Scientist: The target is DNA-directed RNA polymerase subunit epsilon from Streptococcus sanguinis: MIYKVFYQETKERSPRREKTRALYLEIEAANELEGRIQARKLIEENTPYNIEFIELLSDKHLEYEKESGTFELTEF

The starting design is an 87-residue minibinder: MTKEEKLKLVLEDKLMAILRRGGSEVEITEEEAEMAKDPEAKKMAKKVIKKSKKLRKIVKKLKKRIGKGKAMALAYKIMYKLLKQLQ

Predicted structure:
Amino acid sequence: MIYKVFYQETKERSPRREKTRALYLEIEAANELEGRIQARKLIEENTPYNIEFIELLSDKHLEYEKESGTFELTEF
Amino acid sequence: MTKEEKLKLVLEDKLMAILRRGGSEVEITEEEAEMAKDPEAKKMAKKVIKKSKKLRKIVKKLKKRIGKGKAMALAYKIMYKLLKQLQ
Repeated sequence: MIYKVFYQETKERSPRREKTRALYLEIEAANELEGRIQARKLIEENTPYNIEFIELLSDKHLEYEKESGTFELTEF
Repeated sequence: MTKEEKLKLVLEDKLMAILRRGGSEVEITEEEAEMAKDPEAKKMAKKVIKKSKKLRKIVKKLKKRIGKGKAMALAYKIMYKLLKQLQ
């Protein structure tokens, strides 16, 4: 299952909105709930990023993301 | 992590995803409106929203964009589906 993690790189002050970025994780889990928990743990253990939210990609959304040319899995 | 904390995190994720996708395409089917009436889903959704500053902020923004009724119906419907997944 592929999870799209929306995050911000910084705890740095910003008088404007912080720029949200995304990364993609492949996670094998028993269900969506467990997969989301594993995704959060991976980010928390391996990065200083602030997670905004996590989206589980459907097969159709995944195909759309791959076609956009920006899709790349993150591995830690 | 408790069941309640897990439900809170998933509700945060799903409502934020709706908010970020623009919210203008939010439609609630008749079937989803019935899900949103479930007393257990309402009770749990209200409970986790009350306990999370992040969720309260997300819900506040949704209410501004699509109205209180639709925003709360979305939260209740999502919780209904989550509770069914845990059965």

Where do they meet?

Colleague: Every structure and outcome here comes from a prediction model, with nothing measured in a lab. The target offers a helix carrying Glu32, Leu33, Arg36, Ile37 and Arg40, and a strand running from Glu52 through Phe53 and Ile54 to Glu55. The binder's first helix lies across both, with further contacts from its fourth and fifth helices.

Scientist: Is K14E predicted to undermine what the starting design, our incumbent, already does well?

Colleague: Yes, it undermines it. Binder Lys14, in the first helix, forms a salt bridge with target Glu32 but sits near the positive Arg36. Glutamate reverses that arrangement, pairing with Arg36 while facing the negative Glu32. The binder also loses its Met1 contact with target Ile37 and its Lys54 hydrogen bond to the backbone of target Glu52. Lys14 stays.

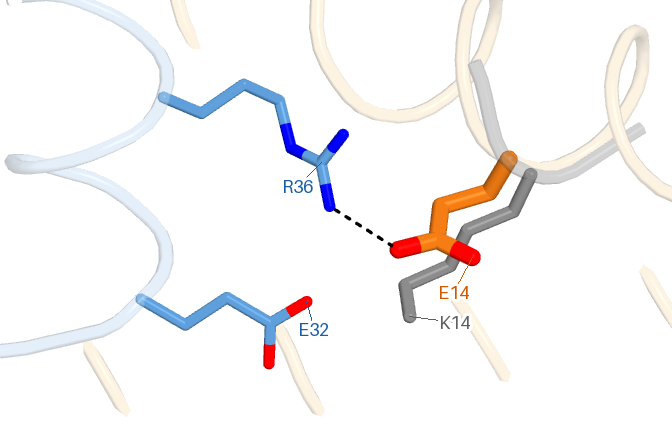
K14E is shown with the old side chain gray, the new one orange, and target Glu32 and Arg36 blue. Each close-up shows one of several predicted models, with close polar atoms joined by dashes; the text goes by what most predictions agree on, which may be fewer bonds.

Scientist: I need a binder at least as good as the incumbent. Is the D13W variant expected to clear that bar?

Colleague: No, it falls far short. Binder Asp13, in the first helix, forms salt bridges with target Arg36 and Arg40, rests against Phe53 and Ile54, and hydrogen bonds to the Ile54 backbone. With tryptophan, the binder cannot be placed reliably. A bulky neutral ring probably cannot replace a small acid between those arginines.

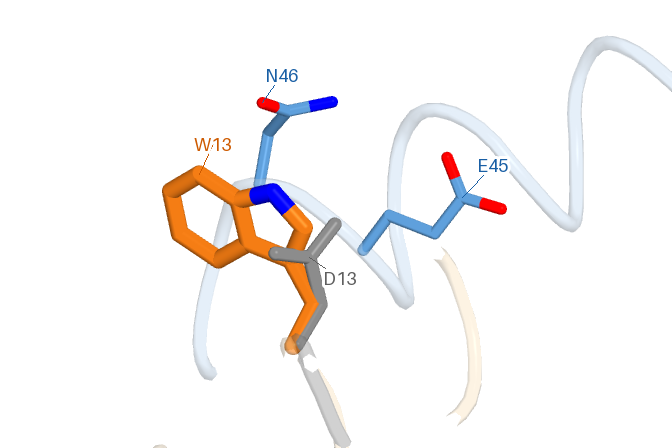
D13W is shown with target Glu45 and Asn46, the old binder overlaid on the new pose.

Scientist: Is the V48I variant predicted to be an improvement on the incumbent?

Colleague: No, roughly equal. Neither valine nor the larger isoleucine keeps hold of the target from this position in the binder's third helix. Some first-helix contacts shift without a net benefit, and variants that merely tie are not carried forward.

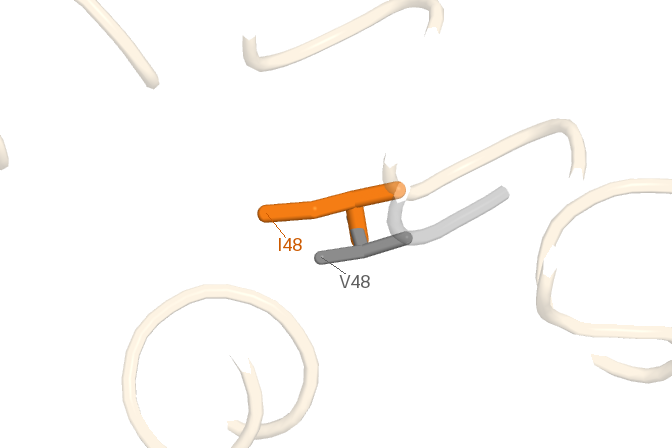
V48I is shown with no target residue near enough to draw.

Scientist: Does Q85K undermine the incumbent's modelled binding?

Colleague: No, it keeps pace. Binder Gln85, in the fifth helix, only grazes target Glu32, whereas lysine forms a salt bridge with it. Meanwhile, binder Arg20 loses its salt bridge with target Glu52, and binder Ala17 leaves target Phe53. The gains and losses may cancel.

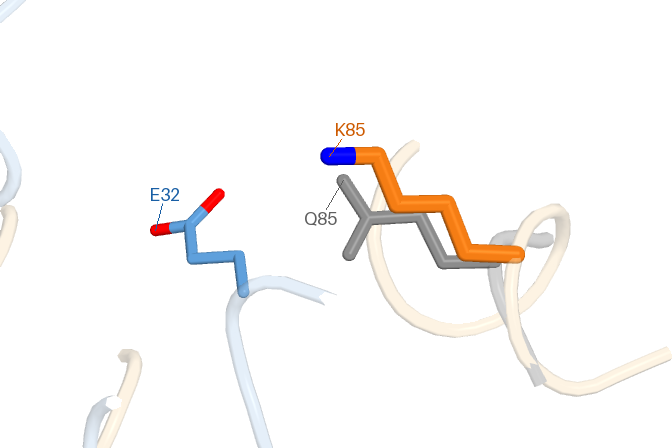
Q85K is shown with target Glu32.

Scientist: Is the K54H variant predicted to be at least as good as the incumbent?

Colleague: Yes, it matches it. Binder Lys54 reaches from the fourth helix to hydrogen bond with the backbone of target Glu52. Histidine makes no lasting contact, which suggests that this bond is dispensable on its own.

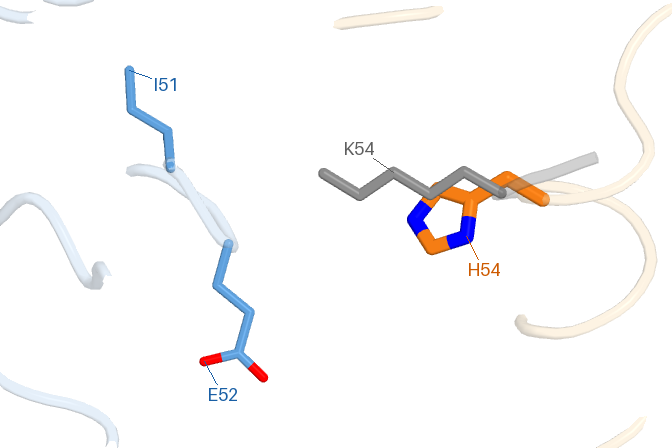
K54H is shown with target Ile51 and Glu52.

Scientist: Do the predictions make D13N an improvement?

Colleague: No, a large step backward. Asparagine is close to aspartate in size but has no charge to pair with target Arg36 and Arg40, and the binder's placement becomes uncertain. Taken with D13W, this suggests that binder position 13 needs the negative charge, and that a similar shape is not enough. Asp13 stays.

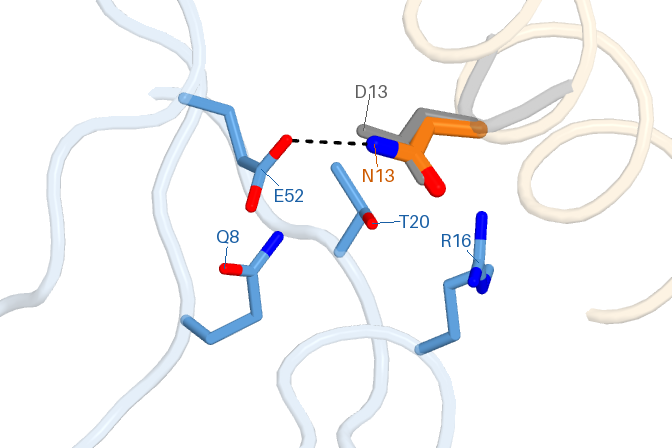
D13N is shown with target Gln8, Arg16, Thr20 and Glu52, the old binder overlaid on the new pose.

Scientist: Is R21E expected to undermine the incumbent?

Colleague: No, it keeps pace. Binder Arg21, in the first helix, pairs with target Glu55, and glutamate replaces that attraction with neighboring like charges. Binder Lys54 gains contact with target Glu52 and a hydrogen bond to the backbone of target Ile51, though it also nears the target's positive Arg40. Those gains may compensate, or the original salt bridge may contribute little.

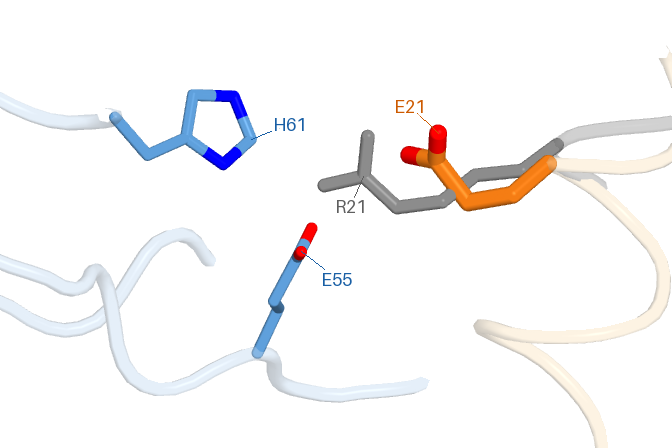
R21E is shown with target Glu55 and His61.

Scientist: With the incumbent as the bar, does K14M clear it?

Colleague: Yes, it is predicted to surpass it, and becomes the new incumbent. Methionine only brushes target Glu32 and Arg36, giving up both lysine's salt bridge and its repulsion. A neutral residue may suit a spot where either charge meets a like-charged neighbor. Elsewhere, binder Val10 gains contact with target Ile37, binder Leu82 meets target Leu33, and the backbone of binder Gln85 hydrogen bonds to target Asn31. Binder Asp13 does lose its salt bridge with Arg36.

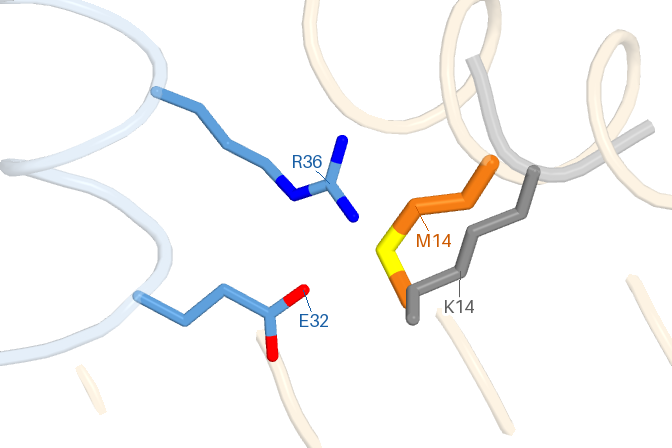
K14M is shown with target Glu32 and Arg36.

Scientist: Is adding L82A predicted to improve on that incumbent?

Colleague: Yes, it is an improvement, carried forward with K14M. Binder Leu82, in the fifth helix, lies against target Leu33, which alanine hardly reaches. Binder Asp13 now settles against target Arg36 and recovers that salt bridge, while binder Val10 leaves target Ile37. The benefit may come from this reseating of the first helix.

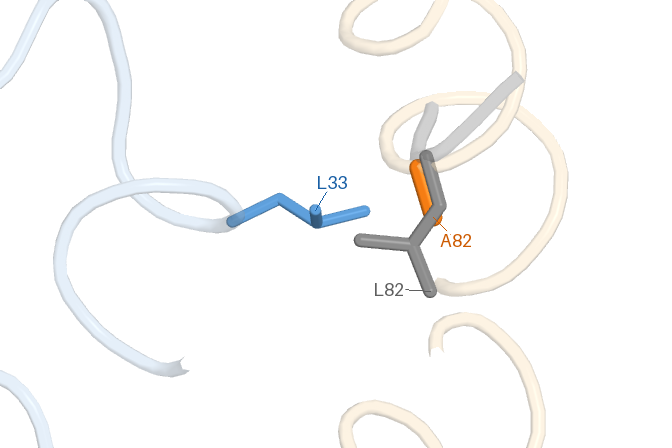
L82A is shown with target Leu33.

Scientist: Does A17Q undermine the predicted gains?

Colleague: No, it keeps pace. Binder Ala17, in the first helix, touches target Phe53. Glutamine preserves that contact and extends to target Glu55, while binder Gln85 gains a hydrogen bond to the backbone of target Glu32. There seems to be room for a longer polar side chain, but no reward.

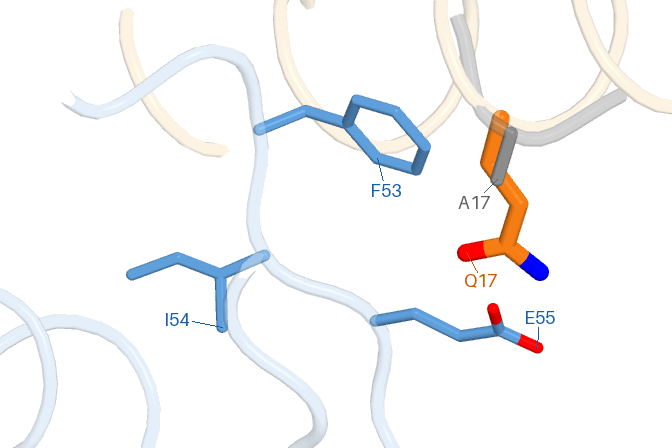
A17Q is shown with target Phe53, Ile54 and Glu55.

Scientist: Does the R20Y variant meet the incumbent's standard?

Colleague: Yes, it is predicted to match it. Binder Arg20, in the first helix, pairs with target Glu52 and lies against target Phe53 and Arg17, despite sharing the latter's charge. Tyrosine gives up the salt bridge and the repulsion, and sits against the rings of target Phe6 and Phe53. Binder Glu25 also gains a hydrogen bond to target His61. It looks like an even trade, so Arg20 stays.

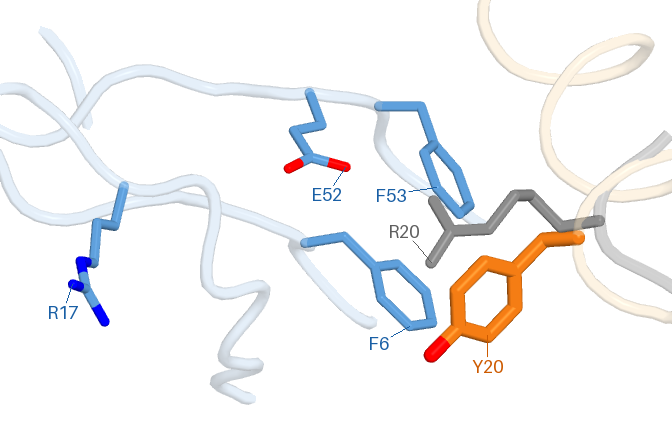
R20Y is shown with target Phe6, Arg17, Glu52 and Phe53.

Scientist: Is the M14D variant computed to be an improvement?

Colleague: No, a large step backward. Where binder Met14 only skims target Glu32 and Arg36, aspartate forms a salt bridge with Arg36 but puts negative charge beside Glu32. The bond from the backbone of binder Gln85 to target Asn31 also disappears. As with glutamate, the cost of an acid here seems to outweigh its salt bridge. Met14 stays.

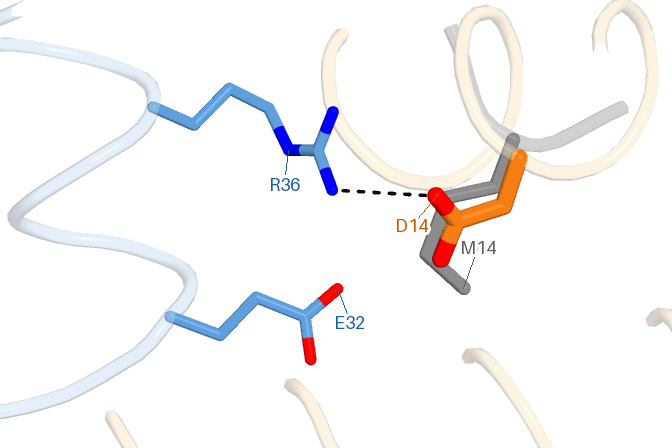
M14D is shown with target Glu32 and Arg36.

Scientist: Is M1I predicted to undermine what the incumbent does well?

Colleague: No, it holds level. Binder residue 1 sits in a loop at the start of the chain, and either hydrophobic side chain makes only glancing contact with target Ile37. Binder Gln85 gains a hydrogen bond to the backbone of target Glu32, without evident benefit.

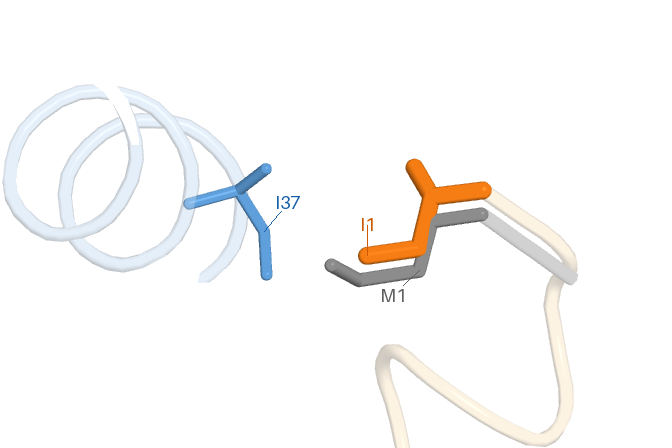
M1I is shown with target Ile37.

Scientist: Is the P39K variant expected to clear the incumbent's bar?

Colleague: Yes, it matches it. Replacing proline with lysine adds charge and backbone freedom in the binder's third helix, but neither residue is in sustained contact with the target, which probably explains the tie.

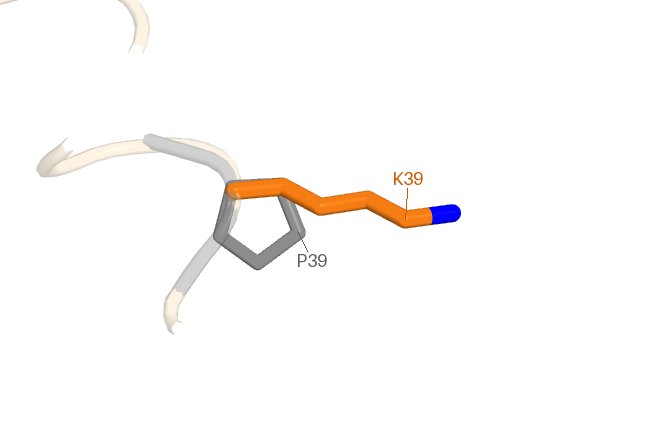
P39K is shown with no target residue near enough to draw.

Scientist: Does M16Y improve the predicted binding?

Colleague: No, it is roughly equal. Binder Met16, in the first helix, rests on target Phe53, and tyrosine does the same. Binder Lys57 also comes near the like-charged target Arg13. A flexible hydrophobic chain and an aromatic ring appear to cover this part of Phe53 about equally well.

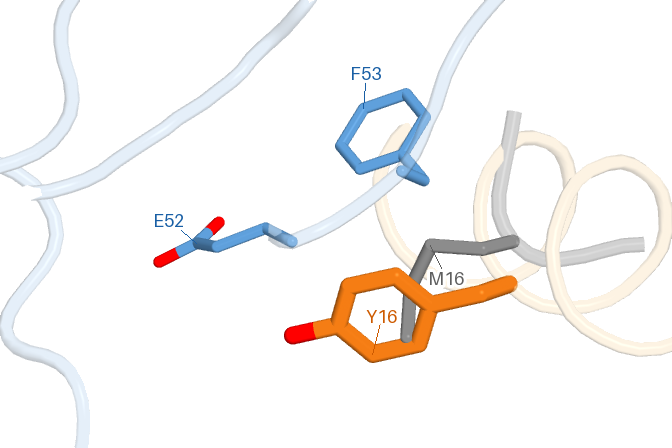
M16Y is shown with target Glu52 and Phe53.

Scientist: Does A82F undermine the incumbent?

Colleague: No, it is predicted to keep pace. Binder Ala82 scarcely meets target Leu33, while phenylalanine lies against both Leu33 and Glu32. Among other shifts, binder Lys81 gains a salt bridge with Glu32, but binder Asp13 loses its close fit against target Arg36 and its hydrogen bond to target Ile54. Since a large ring does as well as alanine, small size alone cannot explain the L82A gain.

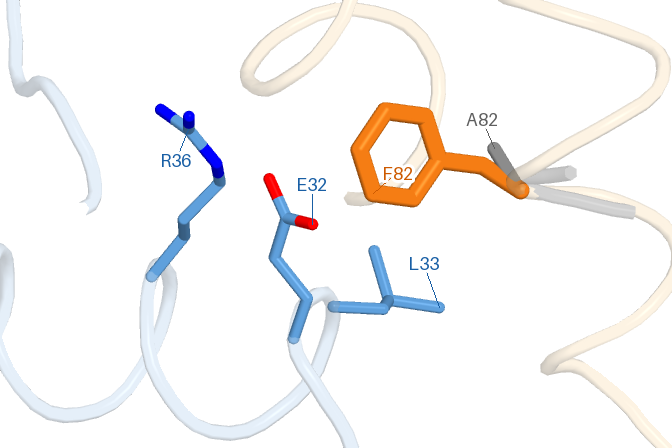
A82F is shown with target Glu32, Leu33 and Arg36.

Scientist: Is the V10Y variant modelled as at least the incumbent's equal?

Colleague: Yes, it matches it. In the incumbent's first helix, Val10 lightly touches target Arg36. Tyrosine lies against target Glu32 and Leu33 and hydrogen bonds to Glu32, whose backbone also gains a bond from binder Gln85. The contacts do not explain why these additions bring no advantage.

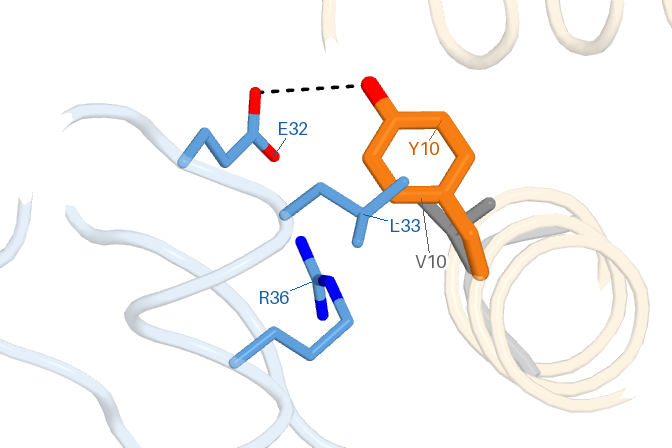
V10Y is shown with target Glu32, Leu33 and Arg36.

Scientist: Is the R20W variant predicted to be an improvement on the incumbent?

Colleague: Yes, a slight one, and it is kept. Binder Trp20 gives up arginine's salt bridge with target Glu52 and removes the repulsion with target Arg17. It spreads across target Phe6, Arg17, Thr20 and Phe53, and its backbone hydrogen bonds to Arg17. Tyrosine also removes the charge but only ties, so the wider reach of tryptophan may supply the small edge.

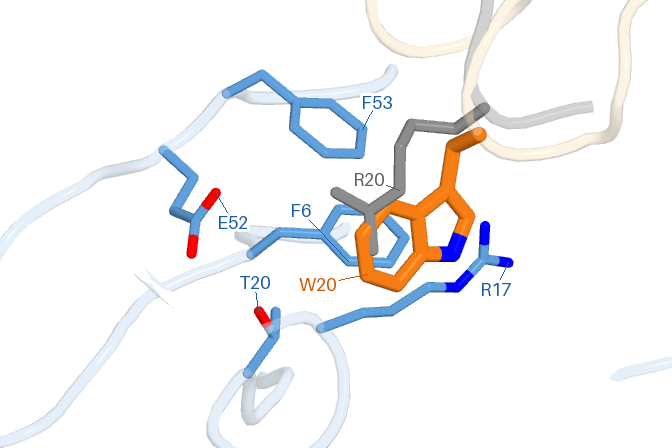
R20W is shown with target Phe6, Arg17, Thr20, Glu52 and Phe53.

Scientist: Which design comes out best overall?

Colleague: The one combining K14M, L82A and R20W. It is predicted to be far better than the start, with a confidently modelled interface. Its sequence is: MTKEEKLKLVLEDMLMAILWRGGSEVEITEEEAEMAKDPEAKKMAKKVIKKSKKLRKIVKKLKKRIGKGKAMALAYKIMYKALKQLQ

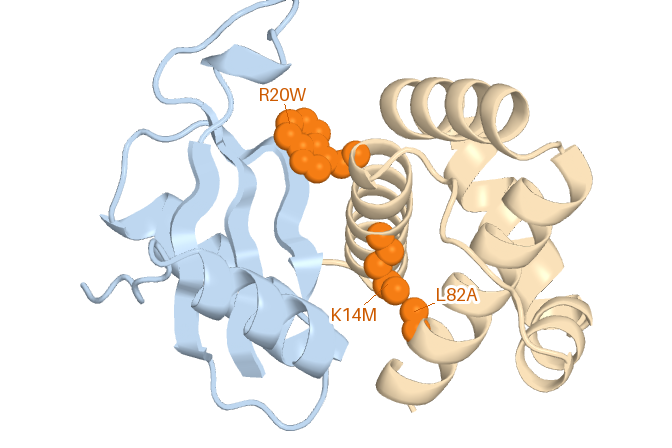
The final complex shows the target in pale blue and the binder in pale orange, with the side chains changed by K14M, R20W and L82A as orange spheres.

Scientist: So what does this target want from a binder?

Colleague: Above all, the predictions favor aspartate at binder position 13, pairing with target Arg36 and Arg40 and hydrogen bonding to the Ile54 backbone. At binder position 14 they favor neutral methionine between the target's opposite charges. At position 20 they slightly prefer tryptophan's broad ring system, lying across the target patch around Phe6 and Phe53.

Around those, binder Met16 and Ala17 cover target Phe53, with tyrosine and glutamine tolerated in their respective places. Binder Leu9 meets target Arg40, and binder Val10, Gln85 and Leu86 gather around target Leu33. At binder position 82, alanine is favored over leucine, though phenylalanine does as well as alanine.

The predictions argue against replacing Asp13 with a neutral residue, whether similar in size or bulky, and against an acid at position 14. They also give little reason to chase extra salt bridges or hydrogen bonds at the rim, where variants that add them often only tie.